# A minibinder for a YdhG-like protein

The site on this YdhG-like domain-containing protein from Actinomycetes poses a mixed chemical problem. Its strands and loops present aromatic and aliphatic side chains alongside hydroxyl groups and positive charges, so a binder must cover greasy surface without stranding polar groups. All structures and outcomes here are computed predictions, and none has been measured experimentally.

Target sequence: MTLLELMRRVTGAEPRMFGTSIVGFGEYHYQYASGTEGDAPAAAFAPRKAASVVYLNDGITAHEELLGRLGPHRTGVGCLYLKDLDAVDLEVLEEIVRRSYATLTSDTYGRRAAEG

Starting binder, 91 residues: SDKIKEAVEKLVYLFLEAVKTGNPEAFVPMFPLAKEYEDDPGLAAVFDILMEIEEEEDEEEKKEKIKELIEIAKKYGLDDVAAEVKAAFLQ

Co-folded model of the target and the binder:
């Protein structure tokens, strides 16, 4: 199973490119207190040479419990790095993506004041 | 154009803010910018480099990406942006 297949199944959306390597799925509207507003993919990944990257736009801290059961990984700002997909629990990864997508596409995913 | 220059500048500052604060809200607006200017090769290169910097574990490869970013920023006339990138990643 590939990340493309996983995200297509979880989201029910067709893939869209961002830059040359990021594949996004679905869409949510963000509006921050700074006045920053737009539309972003609600799920995304990049198949990079060194790692597969999963973008979690609702933040890494929302997924700490499941990340603890995932297997080998690194995290950055809003993203998850997987060097070896065969070494992670794909059912856990799918649940992380499912929860992130559901959060971002919910009618109640709201605006927040930007911290100055 | 001036619009593309402004978009490149905005991409870099969004990224720097996201790294500084750990807040993905700064990171998210990079996606619609990359989509809006997807036909500009320089902006696409900046977007790709910025998204790749956090994942790069090899310090020499990371430095090469940062140097490439600095050169692209200077090409757009964004010397102040280039200086901030250098200060953030090459000191």
């Amino acid at each position: 199973m590939t990340l493309l297949e996983l995200m297509r199944r979880v989201t029910g959306a067709e893939p869209r490119m961002f830059g040359t390597s990021i594949v996004g799925f679905g869409e949510y509207h963000y509006q921050y207190a700074s006045g920053t507003e737009g539309d972003a993919p609600a799920a995304a990944f990049a198949p990079r040479k060194a790692a597969s990257v999963v973008y979690l736009n609702d933040g890494i801290t929302a997924h700490e419990e499941l990340l603890g059961r995932l297997g080998p990984h690194r995290t950055g700002v809003g993203c998850l790095y997987l060097k070896d997909l065969d070494a992670v629990d794909l059912e856990v990864l799918e649940e992380i993506v499912r929860r992130s997508y559901a959060t971002l596409t919910s009618d109640t995913y709201g605006r927040r004041a930007a911290e100055g | 154009s001036d619009k593309i220059k402004e978009a490149v500048e905005k991409l870099v500052y969004l990224f720097l803010e996201a790294v500084k604060t750990g807040n993905p809200e700064a990171f998210v607006p990079m996606f619609p910018l990359a989509k809006e200017y997807e036909d500009d090769p320089g902006l696409a290169a900046v977007f790709d480099i910025l998204m790749e910097i956090e994942e790069e574990e090899d310090e020499e490869e990371k430095k090469e990406k940062i140097k490439e970013l600095i050169e692209i920023a200077k090409k757009y006339g964004l010397d102040d942006v280039a200086a901030e990138v250098k200060a953030a990643f090459l000191q």

Initially, the binder's helix 2 lies against target F18, I22, Y30, Y32 and Y55, while helix 3 and the following loop bring acids to target T20, R48, R74 and K83. Each variant is built on, and compared with, the incumbent, the best design so far. Mutations are always in the binder.

## 1. D48E, E54K, E55P

The variant ranks lower. Binder E48 adds bonds to target S21 and R48, but P55 gives up E55's salt bridge to R48, and binder E57 loses target R74 and K83. K54 rests on target Y81. Proline may disturb the end of helix 3, though its effect is not isolated.

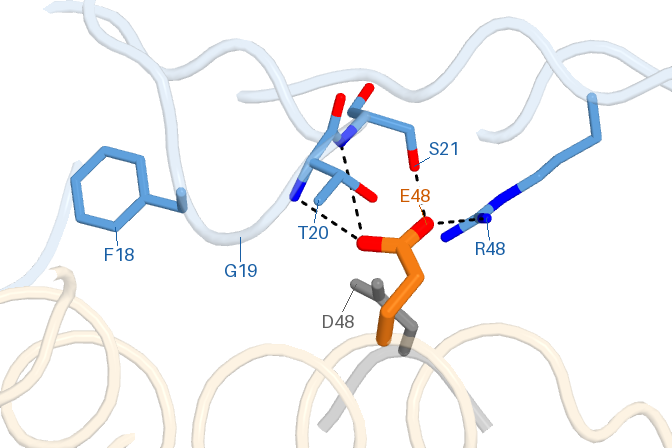
D48E, with the old side chain in gray, the new one in orange, and target residues including T20, S21 and R48 in blue. In every panel, a dashed line is a polar contact in that particular model; only those that persist from model to model count as bonds in the text.

## 2. E25K, F31N

Predicted affinity decreases sharply, and no reliable binding pose emerges. Binder E25 had touched target Y32, and F31 had nestled among target F18, I22, P41 and Y55. Replacing that ring with a small polar amide is the likelier cause, although the charge reversal could contribute.

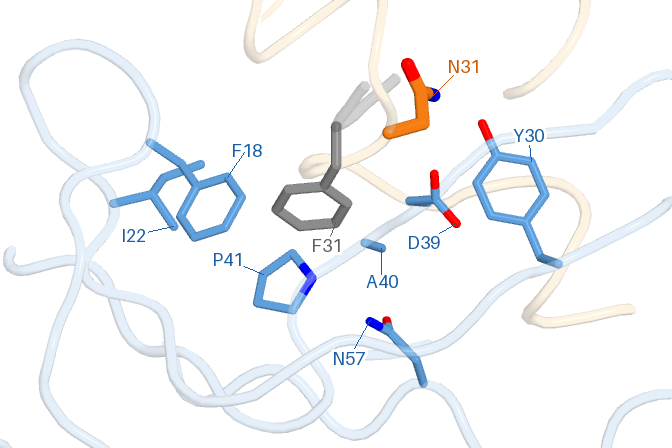
F31N near target F18, I22 and P41.

## 3. D48I, E56Y

This pair underperforms in silico. Binder I48 leans on target G19 and I22 but cannot keep aspartate's hydrogen bonds to T20. Position 56 has no lasting target contact either way, which points tentatively to the lost polar bonds.

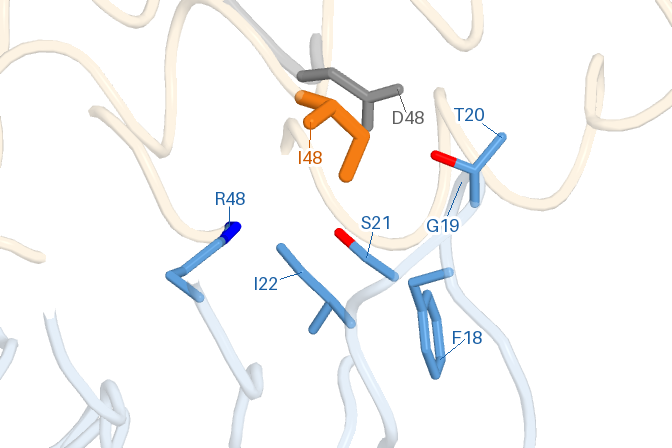
D48I near target G19, T20 and I22.

## 4. E25P, M51L, E52D

The modelled interaction gets weaker. Binder P25 stays on target Y32 and adds a backbone hydrogen bond, L51 trades target Y55 for R48 while keeping I22, and D52 retains the R48 salt bridge. Elsewhere, binder F47 leaves target F18 and D48 loses the T20 backbone. No single culprit stands out.

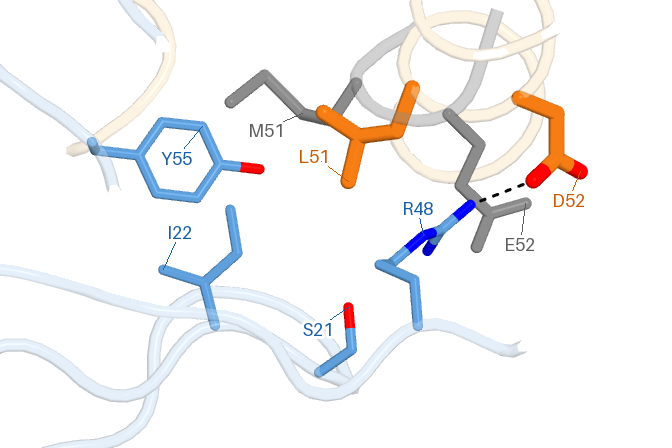
M51L and E52D near target I22, R48 and Y55.

## 5. P29Q, A34I, E54M

Predicted affinity increases, making this the incumbent. Binder Q29 lies against target Y30 and Y32, where proline met Y30 and T36. I34 only grazes target F18 and G19, as M54 does V77, C79 and Y81. Binder A18, P24 and F27 gain target V77, G59 and C79, respectively. Broader packing may explain the gain, which belongs to the set as a whole.

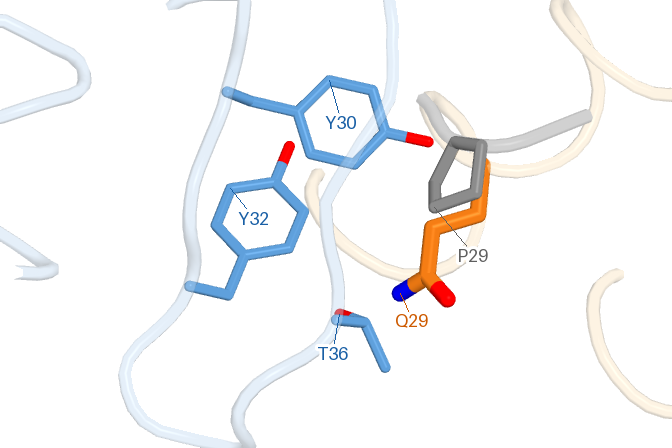
P29Q near target Y30, Y32 and T36.

## 6. A18Y, D48E, M51D

The combination is computed to be strongly unfavorable. Binder Y18 adds a hydrogen bond to the target G78 backbone, and D51 bonds to target R48 and Y55. However, E48 and E55 are left without salt bridges to R48, and binder F31 leaves target Y55. The new acid at 51 may compete for the arginine and suit its nonpolar surroundings poorly.

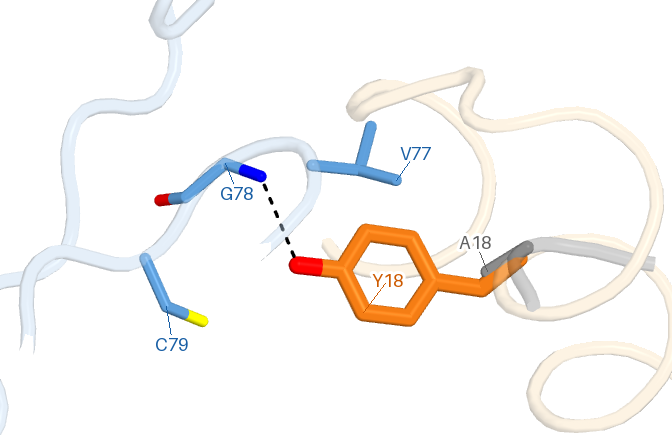
A18Y near target V77, G78 and C79.

## 7. F31T, E55F

This variant ranks far lower, with no dependable placement on the target. It removes both binder F31's ring from target I22, A40, P41 and Y55 and binder E55's charge from target R48. Both F31 replacements have now left the pose uncertain, suggesting an anchor, though neither came alone.

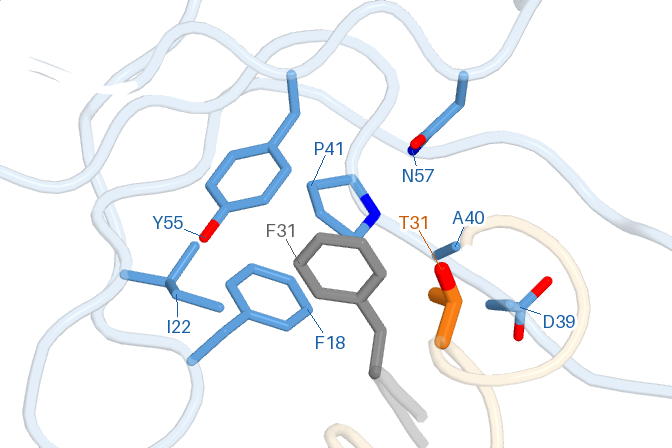
F31T near target I22, A40, P41 and Y55.

## 8. E55D

Predicted affinity decreases. Binder D55 still pairs with target R48 and hydrogen-bonds to Y81, but loses glutamate's packing on R48 and its backbone bond to R74. Charge alone appears insufficient, and the longer side chain probably lets the helix reach both arginines.

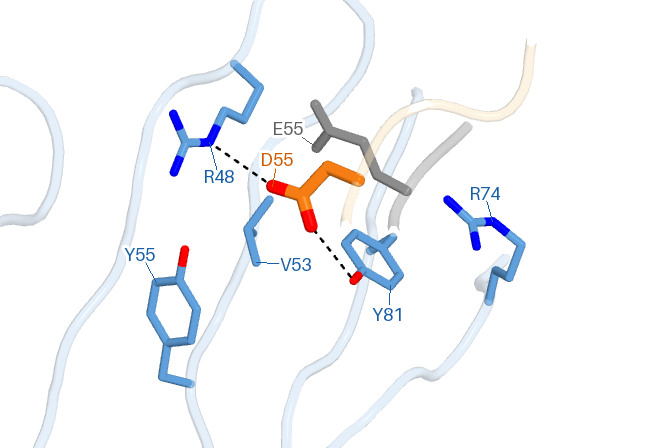
E55D near target R48, R74 and Y81.

## 9. K35F, E52Q

The modelled interaction gets much weaker. Binder F35 spreads over target R16, F18, D39, A40 and P41 but forfeits lysine's hydrogen bond to the M17 backbone. Q52 drops an already faint contact with target R48. Binder F31 also leaves target I22, so the added ring may disrupt existing packing.

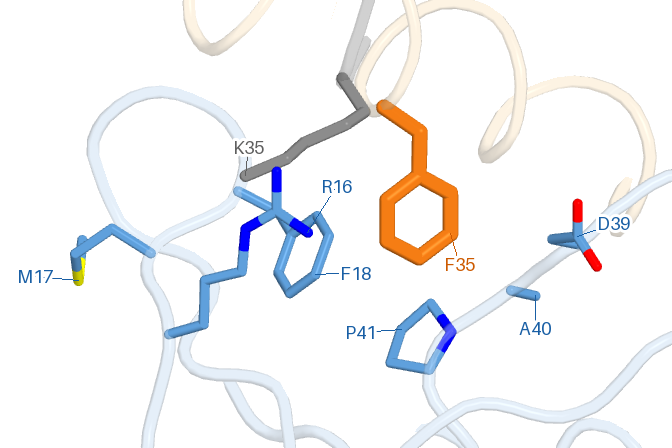
K35F near target R16, M17, F18 and P41.

## 10. N23W

This mutation is computed to be highly unfavorable. Binder W23 only skims target V77, as asparagine did, while binder A18, P24 and F27 lose target V77, G59 and C79. The bulky indole may distort the loop before helix 2 and displace its neighbors.

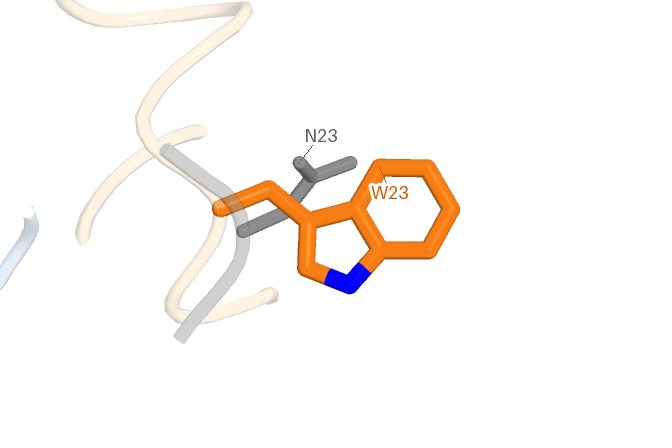
N23W, with no target residue near enough to be drawn.

## 11. P24V

The variant outperforms in silico and becomes the incumbent. Binder V24 keeps proline's contact with target G59 and adds N57, while binder F27 gains target V77 and G78. A small branched side chain seems to seat the start of helix 2 better against these loops.

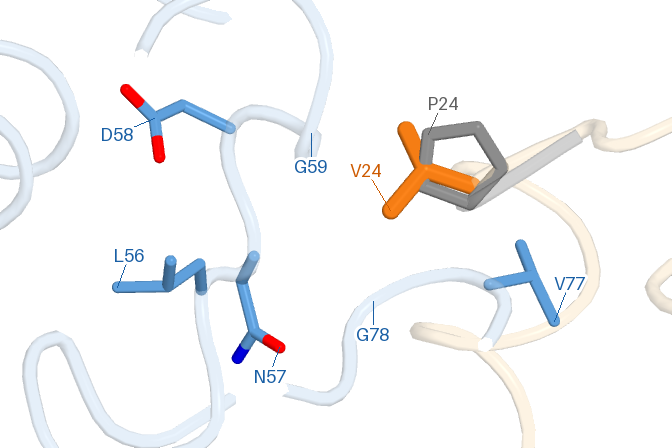
P24V near target N57, G59, V77 and G78.

## 12. M51L, E52D

The pair ranks higher and is carried forward. Binder L51 adds target I22 to methionine's contact with R48, and D52 turns a marginal R48 contact into a salt bridge. Binder F31 and I34 gain target F18, although F31 leaves Y55. In variant 4 these mutations accompanied E25P on an earlier background and ranked lower, so their value appears to depend on context.

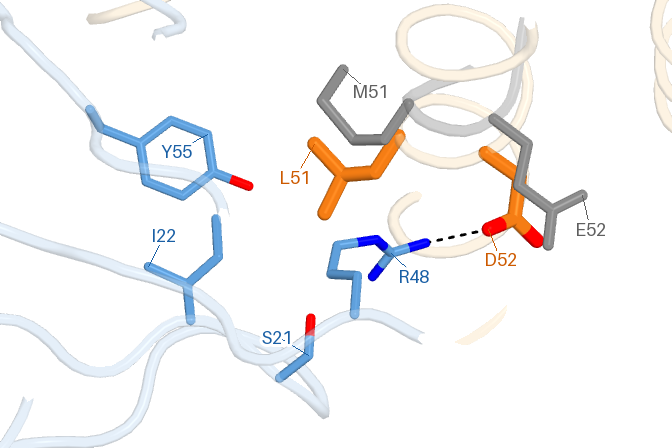
M51L and E52D near target I22, R48 and Y55.

## 13. E25P, V28T

Predicted affinity is essentially unchanged, and the incumbent stays. Binder P25 keeps target Y32, while T28 keeps Y30 but loses N57. Binder V24's new contacts with target V77 and G78 may offset the losses around the tyrosines.

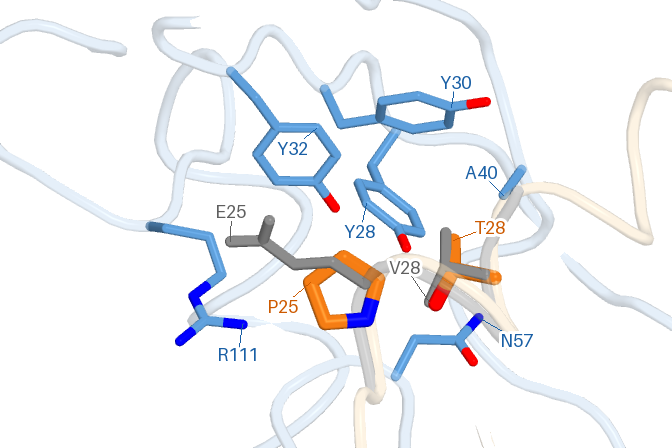
V28T and E25P near target Y30, Y32 and N57.

## 14. K35G, V46I, M54F

This set underperforms in silico. Binder G35 loses the bond to target M17 and most contact with F18, and F54 loses the backbone bond to target Y81. Position 46 stays off the interface. Either loss could matter, as could glycine's tendency to loosen a helix.

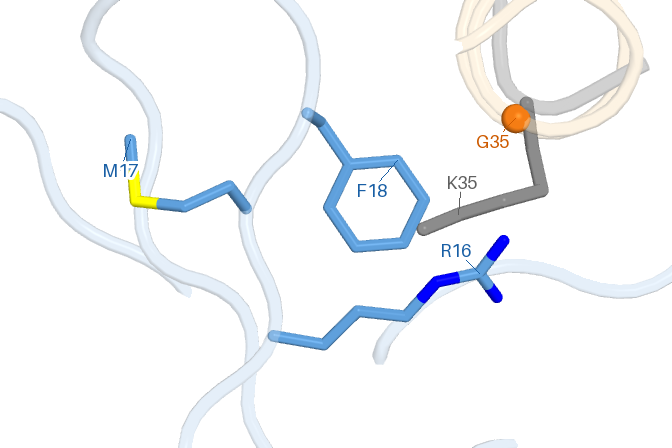
K35G near target R16, M17 and F18.

## 15. E55Y

The modelled interaction gets weaker. The binder's new tyrosine covers target A50, A51, R74 and Y81 and keeps the backbone bond to R74, but cannot form a salt bridge with R48. Together with E55D, this suggests that the position needs both charge and reach.

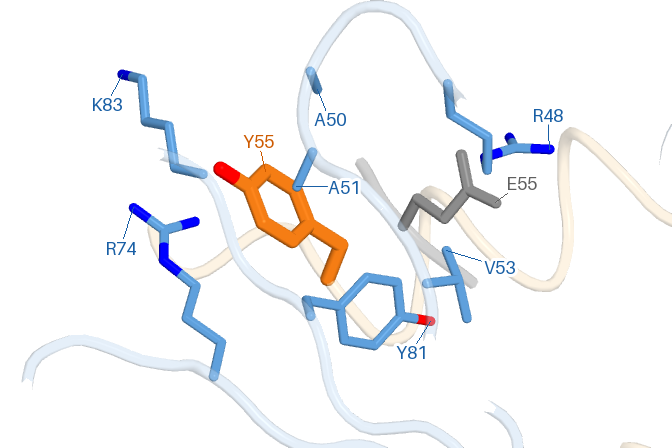
E55Y near target R48, A50, A51, R74 and Y81.

## 16. G22D, E25P, D48E

The variant ranks about level with the incumbent, which is retained. Binder D22 remains peripheral to target V77, and P25 stays on Y32. E48 extends its hydrogen bonds across target T20 and S21, but binder Q29, P32 and M54 lose contacts with target Y32, Y30 and Y81. Gains and losses may cancel.

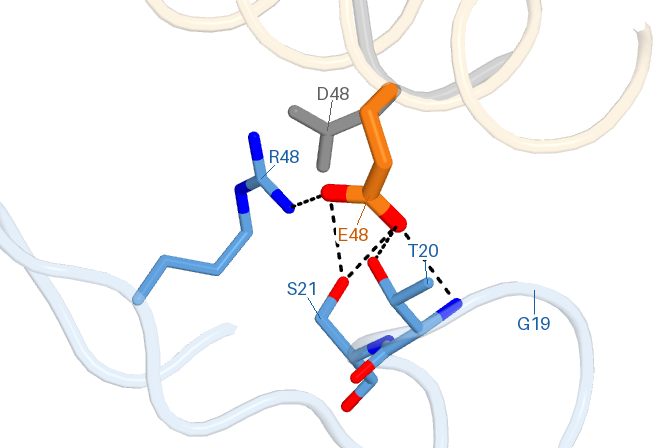
D48E near target T20, S21 and R48.

## 17. E25P, F27L, E55A

Predicted affinity decreases. Binder L27 moves from target Y55 and C79 to V77 and G78, and A55 loses target R48 while keeping R74 and Y81. P25 again holds target Y32 and has appeared in neutral variants, so the missing ring and charge are the likelier causes.

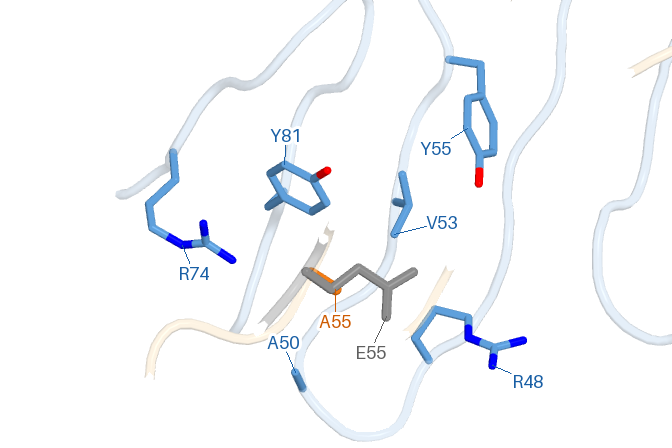
E55A near target R48, R74 and Y81.

## 18. F27W, Q29M, E55P

The set ranks much lower. Binder W27 adds hydrogen bonds to target N57 and G78, but M29 loses target Y30 and P55 loses both R48 and R74. Binder I34 and K35 also lose contacts with target F18 and M17. Proline at 55 is again a suspect, though the mutations cannot be separated.

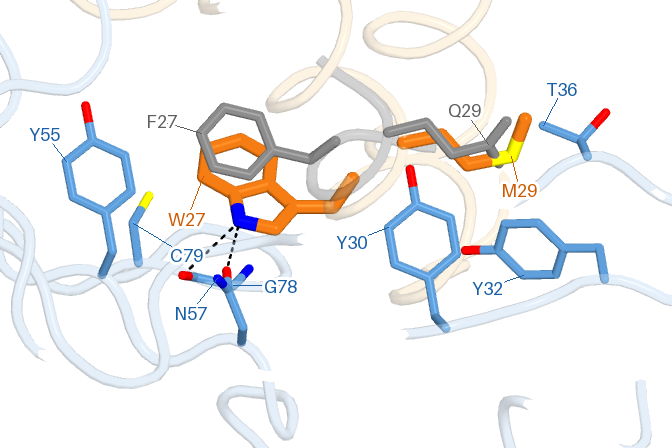
F27W and Q29M near target Y30, Y32, Y55, N57 and G78.

## What this target wants

The best design is variant 12, carrying P24V, P29Q, A34I, M51L, E52D and E54M. It ranks far above the start, with a confidently predicted interface.

Final binder: SDKIKEAVEKLVYLFLEAVKTGNVEAFVQMFPLIKEYEDDPGLAAVFDILLDIMEEEDEEEKKEKIKELIEIAKKYGLDDVAAEVKAAFLQ

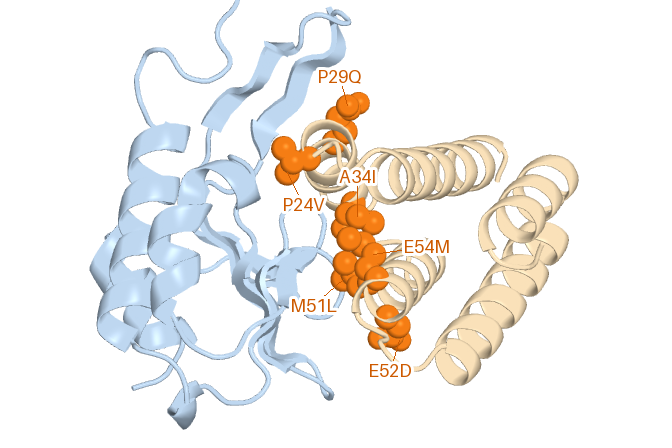
The final complex, with the target in pale blue, the binder in pale orange and side chains changed from the start as orange spheres.

On helix 2, the predictions favor phenylalanine at binder 31, among target F18, I22, A40 and P41, and at 27, against target Y55 and C79. They favor valine at 24 beside target N57 and G59, and lysine at 35 to bond with the target M17 backbone. Binder V28, Q29 and P32 cover target Y30, while position 25 appears to accept either glutamate or proline.

On helix 3, they favor leucine at 51 against target I22, flanked by acids at 48, 52 and 55 that converge on target R48. Glutamate at 55 has the clearest support, since both aspartate and tyrosine rank lower on their own. Binder E57 completes the charge pairing with target R74 and K83.

The predictions argue against tryptophan at binder 23 and, less certainly because other mutations came along, against small polar residues at 31, a nonpolar residue at 48, an acid at 51, proline at 55 and removal of K35. Added contacts are not enough when a well-placed charge or existing packing is lost.